The starting design was an antibody Fv directed at a response regulatory domain-containing protein from Cytophagales.

Target sequence: MEPRILIIGRNLSVINILIDELEKFGRNVMGATDKPDIERLIQHHNPDLVVLGAGLSDKERDEMLVFLISVKANIKVQLIEKKEKSSPYDMVEFTNRKTVEWKVEQKLGKLIQK

Starting design: VH: QVQLQESGPGLVKPSETLSLTCTVSGGSVSSDDDLWGWIRQPPGKGLEWIGSIIGGLLPNYNPSLKSRVTISVDTSKNQFSLKMNSMTAADTAVYYCARARLFDDDDDDDDLAFSFEYWGQGTLVTVSS VL: QSALTQPPSVSGAPGQRVAISCTGSSANIGLLVDIHWYQQLPRTAPKLLIYGSDKRRSGVPDRFSGSQSGTSASLVITGLQPEDEADYFCQSVLVYPLGYVFGTGTKVTVL

In silico complex, binder last:
């Protein structure tokens, strides 16, 4: 089962590159750069994973987290650790790893609810 | 029909690094749905999980061994590997590779998840001068 | 590493019943749902015998059965046969982070 992924970042062309690369792995991914689009996508698609791009400053990340919680109270957001030297491939690897973590959590959740 | 075969040295000197490889057929080491693990058994003793990796992306390690263990995947050869640093006599054991499935297909056999269905034959590693 | 506690050995005559317990702390069994059981014949790799606490793997005789209650699990062998002489291990899963715990192992001897 593939999670629905929302990637949030500053630059739409970078987001589109990430979407293209993640779709090569069979991921179900969408992207947004502004609050109206983010709100619309969350309300209409109810993503399972929300990933904040590495290009957001710490202040921008904090403001975005507050906004996301206001749109959906128990929203789970994934934040990549910032590096001095990062690449789009770092985001692809991070998103793929969080996808696997999500799949494990879903399976463990089924076992616990027995 | 998954088959696993361990390979590597049978003798390692104290303080050196063990390097073992598991060659997989009938499955893919890069699959998100499978967990590839290393388990060891000292002679005459029980089984100890060393660590595992999912899809080449998510390693998990036994906390008592974590500081000296690395598990990695080589997709081109369909192999996964164990490196264990700072070997001592207490690390003498039979080392097994094994596969567990995280997600079976669609529904009914969630109870099989996280069980090791397939095992290699094991390889004895002796740590001695 | 935590371990699930099993008796070191059990024995029985052919045709009799033996039971192997598998017990952990509340953190190990009370939080972890499924217990898997492995049979290990001398000088061979372990083989999955029982999964999901009570389901037999294909090809396992129905004289093997598993159960779980509270913080304890049990493997029962009825109609004990000489080929059942082996080591038996239980196994569970740790949650957050994902990990594996094996039991201490039980040697079954057929008298």

Heavy-chain (HC) and light-chain (LC) residues are numbered sequentially along each chain, not by an antibody scheme. All structures and outcomes described here were computed rather than measured.

The Fv lay along a helical stretch of the target running from N96 to I112. In CDR-H2, HC I54, L57 and L58 covered target N96, V100 and E101. In CDR-H3, HC F103 and A113 rested against target K107, and HC F114 against K107, L108 and L111. LC V33 met target L111, and LC V95 met L108 and I112. Salt bridges joined HC D110 to target K107, HC D111 to K114, and HC D32 to R27 and K103, although D32 also sat near the like-charged target E2.

## Candidate 1: HC 58

HC L58R was predicted to cause a large loss of binding. The leucine had lain against target V100 and E101, whereas the variant could not be placed with confidence. Arginine might in principle pair with E101, but it probably made a poor cover for valine and brought positive charge near target R97.

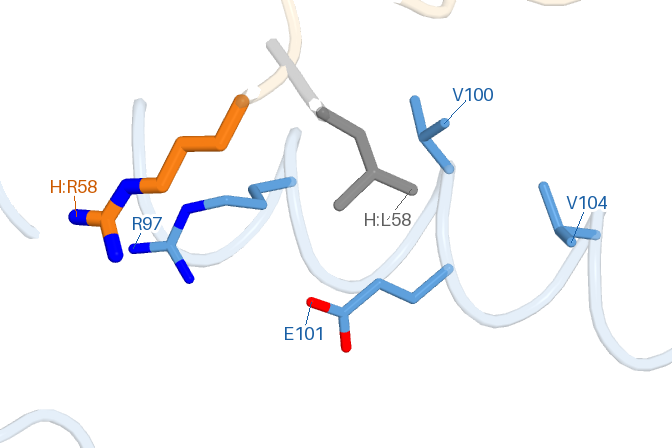
HC L58R, laid onto the earlier design's pose, near target R97, V100, E101 and V104, with the old side chain gray, the new one orange and target residues blue. Each close-up shows one of several predicted models, with close polar atoms joined by dashes; the description keeps to bonds found in a majority of the models.

## Candidate 2: HC 57 and 103

Under HC L57I + F103Y, the modelled interaction was favoured, and this became the running best. HC L57 had touched only target N96, while isoleucine also reached R97 and V100. The tyrosine kept the contact with target K107, leaned on K103 and hydrogen-bonded to its backbone. LC L98 also gained contact with target V104. Either mutation could have supplied the benefit.

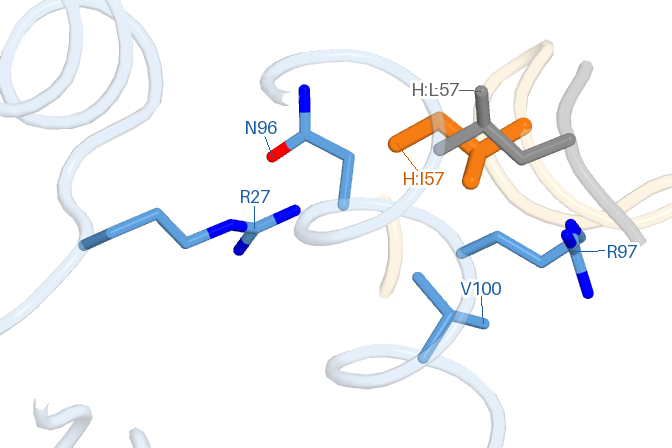
HC L57I beside target R27, N96, R97 and V100.

## Candidate 3: CDR-H3 and LC 34

Between the running best and HC L102M + D111Y + F114D + LC D34E, the better predicted binder was the running best. HC D114 formed a salt bridge with target K107 but gave up the phenylalanine's hold on L108 and L111. HC Y111 lost the bridge to target K114, while LC E34 preserved its own. HC M102 left target K103 and made a backbone hydrogen bond to K107, from which HC D110 and A113 disengaged. The new polar bonds apparently did not repay these losses.

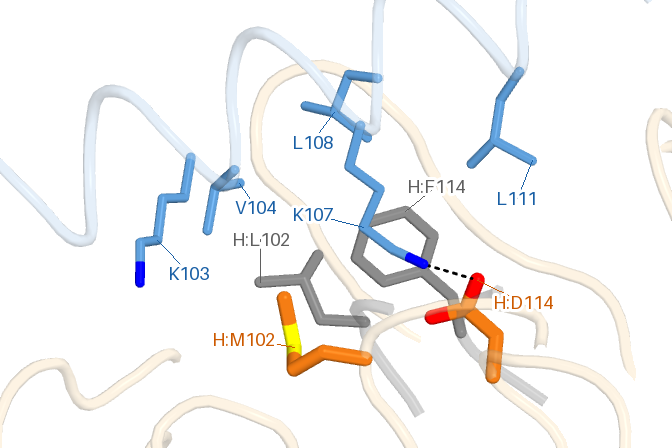
HC L102M and F114D with target K103, V104, K107, L108 and L111.

## Candidate 4: HC 32, 54, 107 and LC 93

For HC D32L + I54L + D107K + LC V93T, the model indicated severely impaired binding, with no reliable placement. HC D107 had been free of the target and LC V93 had only grazed L108, but HC I54 had covered V100. Removing the HC D32 carboxylate, which bridged target R27 and K103, was a plausible cause, though not an isolated one.

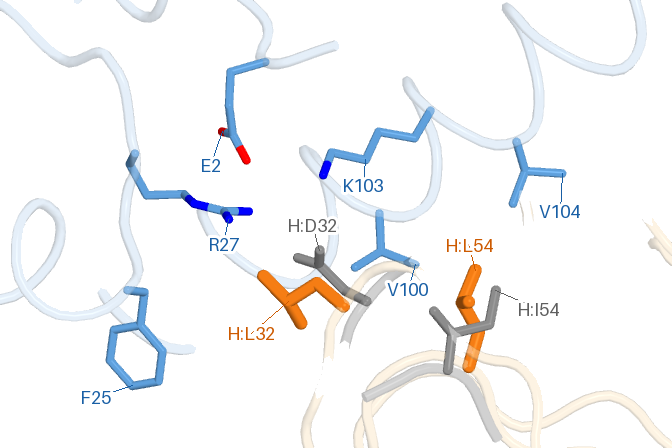
HC D32L and I54L among target E2, F25, R27, V100, K103 and V104.

## Candidate 5: HC 110 and 114

HC D110M + F114H fell far short of the running best in predicted binding. Methionine traded the salt bridge to target K107 for a backbone hydrogen bond, while lying along K107 and K110. Histidine retained target L108 but lost the phenylalanine's contacts with K107 and L111, leaving the hydrophobic patch less covered.

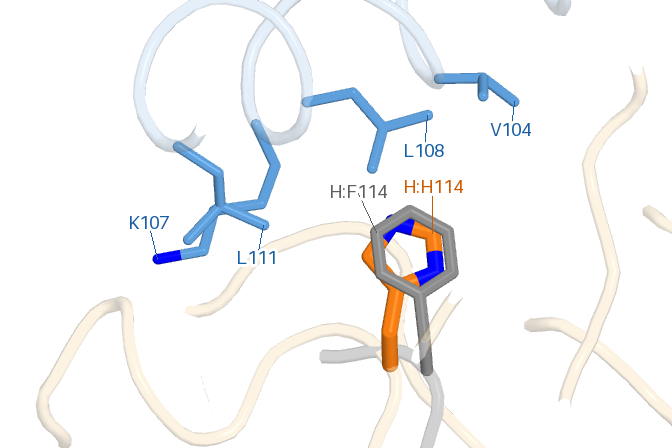
HC F114H facing target V104, K107, L108 and L111.

## Candidate 6: HC 57 and 102

According to the model, HC I57N + L102N probably lowered affinity sharply. HC I57 had covered target N96, R97 and V100, and HC L102 had covered K103, V104 and K107. No trustworthy complex emerged, perhaps because small polar amides suited neither the valines nor the aliphatic stems of the basic residues.

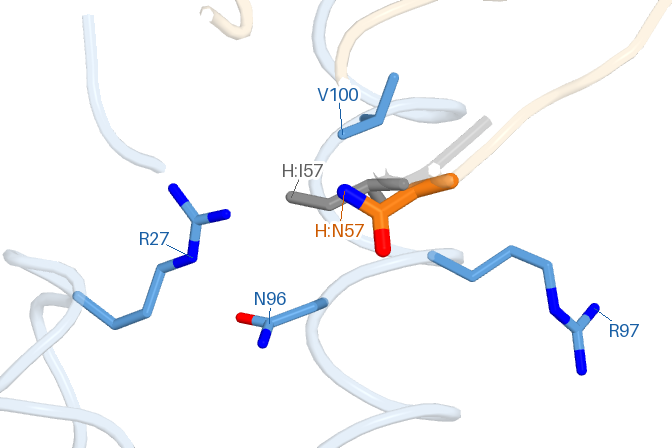
HC I57N beside target R27, N96, R97 and V100.

## Candidate 7: HC 102 and LC 98

Introducing HC L102W + LC L98W was expected to leave binding about the same. HC W102 kept the leucine's partners, and LC W98 extended from target V104 to L108. However, HC D32 lost its bridge to target K103, and HC A113 and F114 lost K107. The added bulk seemed to redistribute contacts without net benefit.

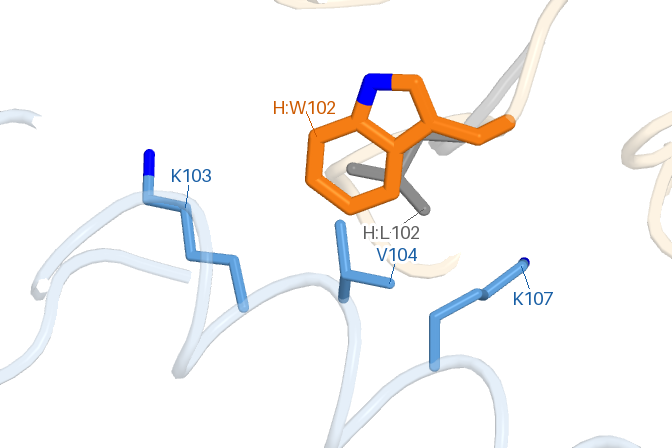
HC L102W against target K103, V104 and K107.

## Candidate 8: HC 57

With HC I57P, the modelled interaction was disfavoured. Proline still touched target N96, R97 and V100, and HC D32 gained packing against K103, so the contacts did not explain the decline. Proline's restricted backbone may have strained CDR-H2.

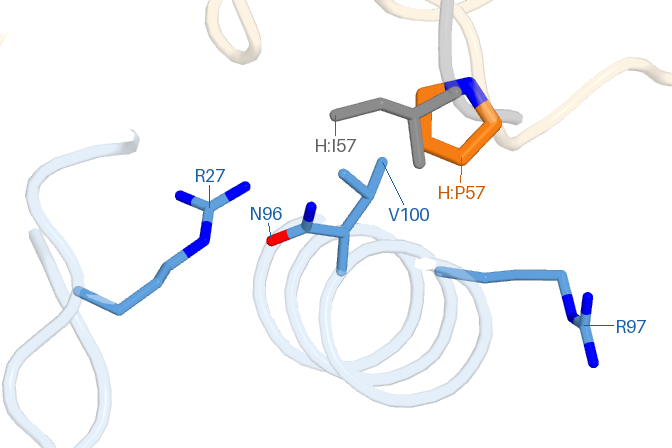
HC I57P beside target R27, N96, R97 and V100.

## Candidate 9: HC 114

Of HC F114H and the running best, the latter was by far the better predicted binder. As in candidate 5, histidine held target L108 but released K107 and L111. This mutation was therefore sufficient for a large loss, suggesting that a smaller, more polar ring could not replace phenylalanine's hydrophobic surface.

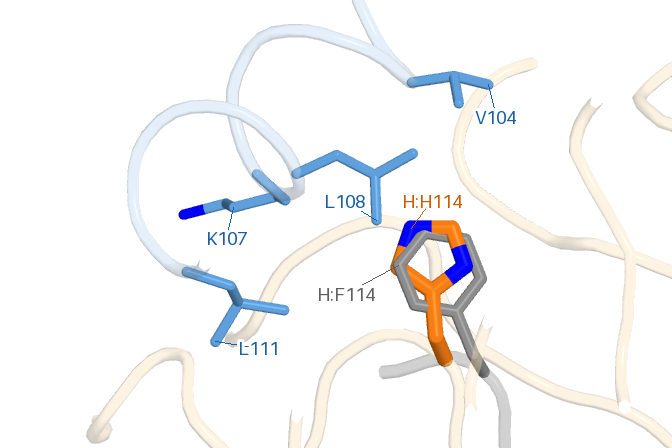
HC F114H facing target V104, K107, L108 and L111.

## Candidate 10: HC 54

The prediction for HC I54P was impaired binding. Contact at this position shifted from target V100 to V104. HC D32 gained packing against target K103 and LC D34 against K114, but these apparently did not offset leaving V100 or stiffening the loop.

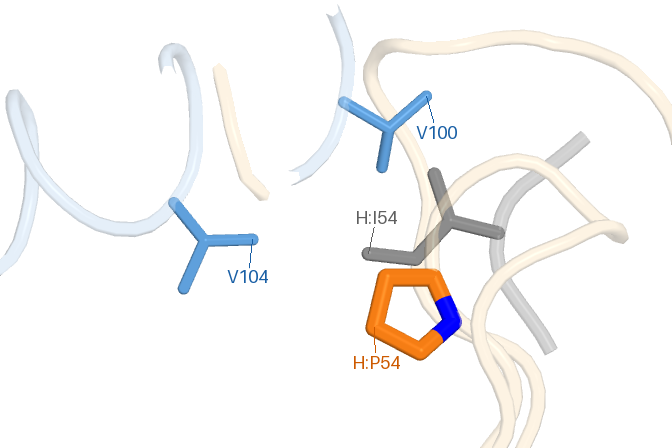
HC I54P near target V100 and V104.

## Candidate 11: LC 29

LC I29T roughly matched the running best in predicted binding and was not retained. Neither side chain engaged the target consistently, which probably explained the tolerance. Added packing between HC D32 and target K103 made no evident difference.

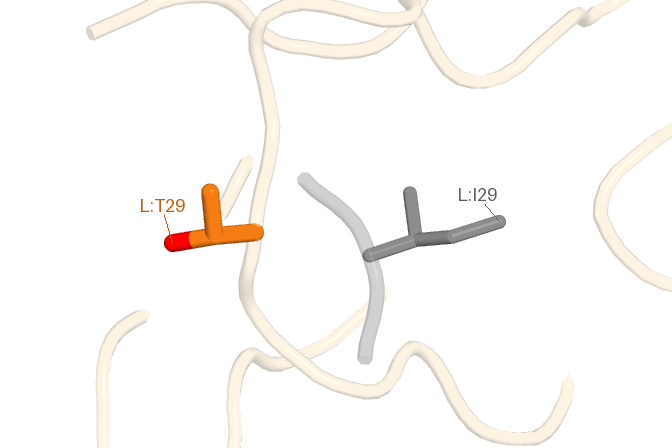
LC I29T, with the old binder laid onto the new pose and no target residue close enough to be drawn.

## Candidate 12: HC 58, 102, 107 and LC 33

HC L58F + L102Q + D107E + LC V33L probably lowered affinity greatly, according to the model, and gave no dependable pose. HC D107 had lacked a stable partner, but the other mutations altered hydrophobic contacts along the helix: HC L58 at target R97, V100 and E101, HC L102 around V104, and LC V33 at L111 and I112. Crowding or added polarity could have been responsible.

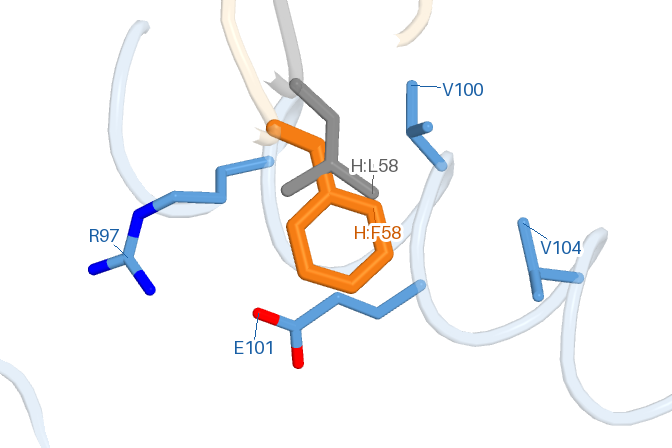
HC L58F near target R97, V100, E101 and V104.

## Candidate 13: HC 59, 103, 111 and 114

Adopting HC P59E + Y103F + D111E + F114L was predicted to change binding little, so the running best stood. HC F103 lost the hydrogen bond to target K103, and HC L114 only brushed L108 and L111. Meanwhile, HC E111 kept the bridge to target K114, the previously unengaged HC 59 bridged to R97, and HC I57 gained a backbone hydrogen bond to R97. Gains and losses may have cancelled, and leucine at least kept HC 114 nonpolar.

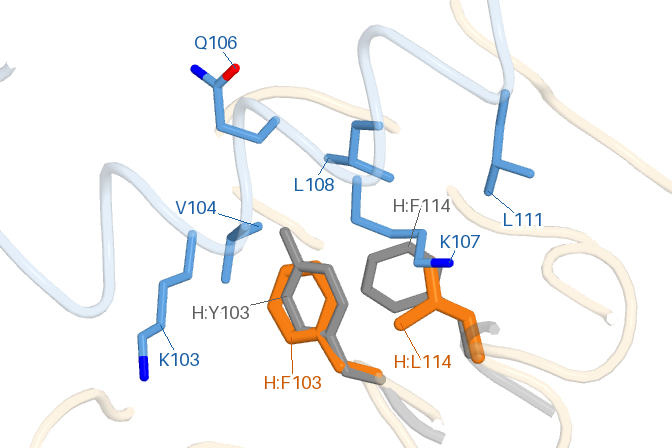
HC Y103F and F114L with target K103, V104, Q106, K107, L108 and L111.

## Candidate 14: LC 34

Under LC D34T, the modelled interaction was favoured, making this the running best. The aspartate's salt bridge to target K114 gave way to threonine resting against L111. Exposed salt bridges often contribute little, and HC D111 had also been pairing with K114, so covering the leucine was plausibly worth more.

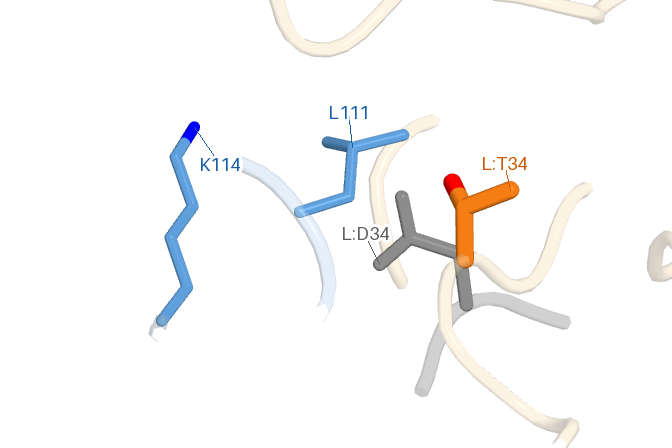
LC D34T beside target L111 and K114.

## Candidate 15: HC 58 and 114

Between HC L58E + F114R and the running best, the running best was much the stronger predicted binder. The variant found no credible placement. Both mutations put charge where hydrophobic residues had sat, and repulsion was likely as well: HC E58 from target E101, and HC R114 from target K107.

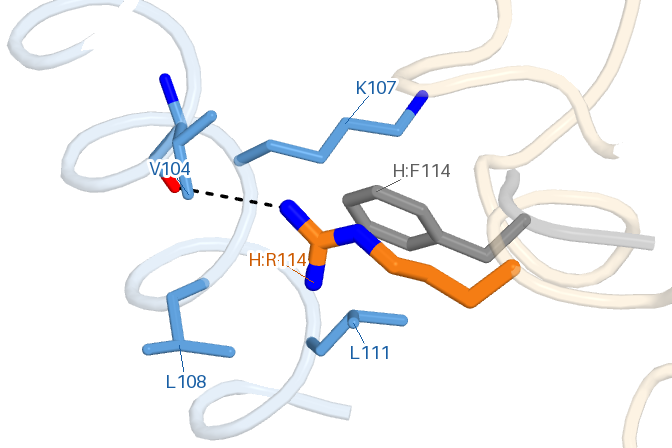
HC F114R facing target V104, K107, L108 and L111.

## Candidate 16: HC 32, 34, 60 and LC 98

For HC D32E + D34E + N60Y + LC L98M, the model indicated improved binding, and the set was carried forward. HC E32 preserved the bridges to target R27 and K103 and added contact with V100, though it remained near E2. HC 34 stayed unengaged. HC Y60 reached target V104, which asparagine had not, and LC M98 kept V104 and L108. HC I54 and F114 also closed on target V104, and LC Y96 met E105. Fuller burial of V104 was a reasonable explanation, but no single mutation could be credited.

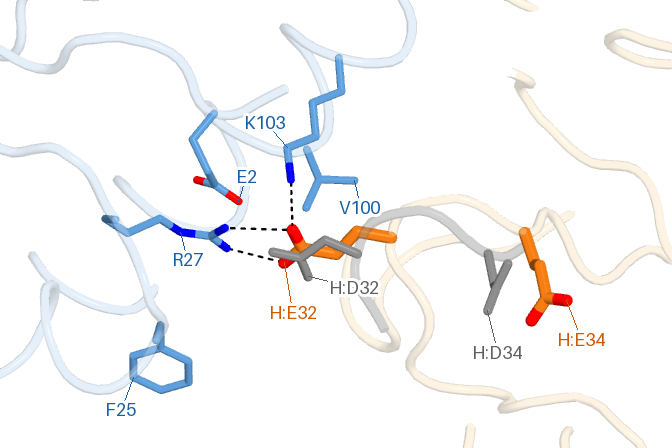
HC D32E and D34E with target E2, F25, R27, V100 and K103.

## Candidate 17: HC 58 and 103

HC L58I + Y103F underperformed the running best in predicted binding. Isoleucine kept target R97, V100 and E101, and phenylalanine kept a backbone hydrogen bond to K107. Elsewhere, HC L102 gained target K107, but HC D105 lost its bridge to K107 and its packing against K110, and HC D110 lost its bridge to K114. These conservative mutations may have unsettled the acidic part of CDR-H3 indirectly.

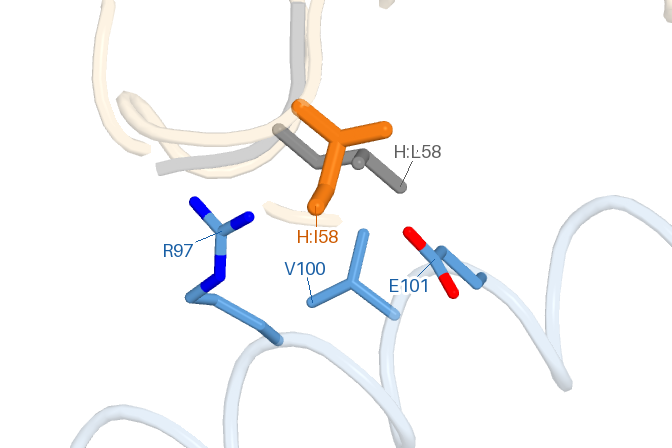
HC L58I against target R97, V100 and E101.

## The resulting design

Candidate 16 was the best overall, carrying HC D32E + D34E + L57I + N60Y + F103Y and LC D34T + L98M. Its predicted binding was far better than that of the starting design, and its interface was modelled with confidence.

Final design: VH: QVQLQESGPGLVKPSETLSLTCTVSGGSVSSEDELWGWIRQPPGKGLEWIGSIIGGILPYYNPSLKSRVTISVDTSKNQFSLKMNSMTAADTAVYYCARARLYDDDDDDDDLAFSFEYWGQGTLVTVSS VL: QSALTQPPSVSGAPGQRVAISCTGSSANIGLLVTIHWYQQLPRTAPKLLIYGSDKRRSGVPDRFSGSQSGTSASLVITGLQPEDEADYFCQSVLVYPMGYVFGTGTKVTVL

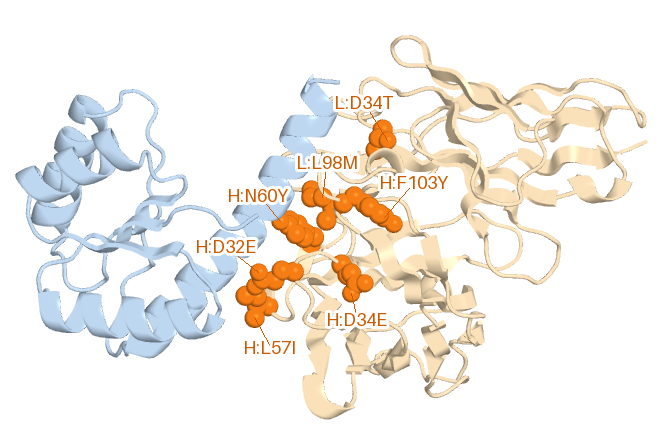
The whole final complex, with the target pale blue, the binder pale orange and side chains that differ from the start shown as orange spheres.

The predictions favoured continuous nonpolar cover over target V100, V104, L108, L111 and I112. HC I54, I57 and L58 served the V100 end, while HC Y60, HC L102 and LC M98 surrounded V104. HC F114 spanned the middle, and LC V33, V95 and Y96 took the far end, where threonine was preferred to aspartate at LC 34.

Around this strip, the predictions favoured acidic side chains: HC E32 for target R27 and K103, and HC D105, D110 and D111 for the lysines at K107, K110 and K114. Tyrosine at HC 103 accompanied a gain, although its contribution was never isolated.

The clearest things to avoid, each tested alone, were arginine at HC 58, histidine at HC 114, and proline at HC 54 or 57. Combined mutations also argued against charge at HC 114, polar amides at HC 57 or 102, and removal of the acid at HC 32. Overall, the modelled target preferred hydrophobic side chains on its helical face, with negative charge kept to the rim.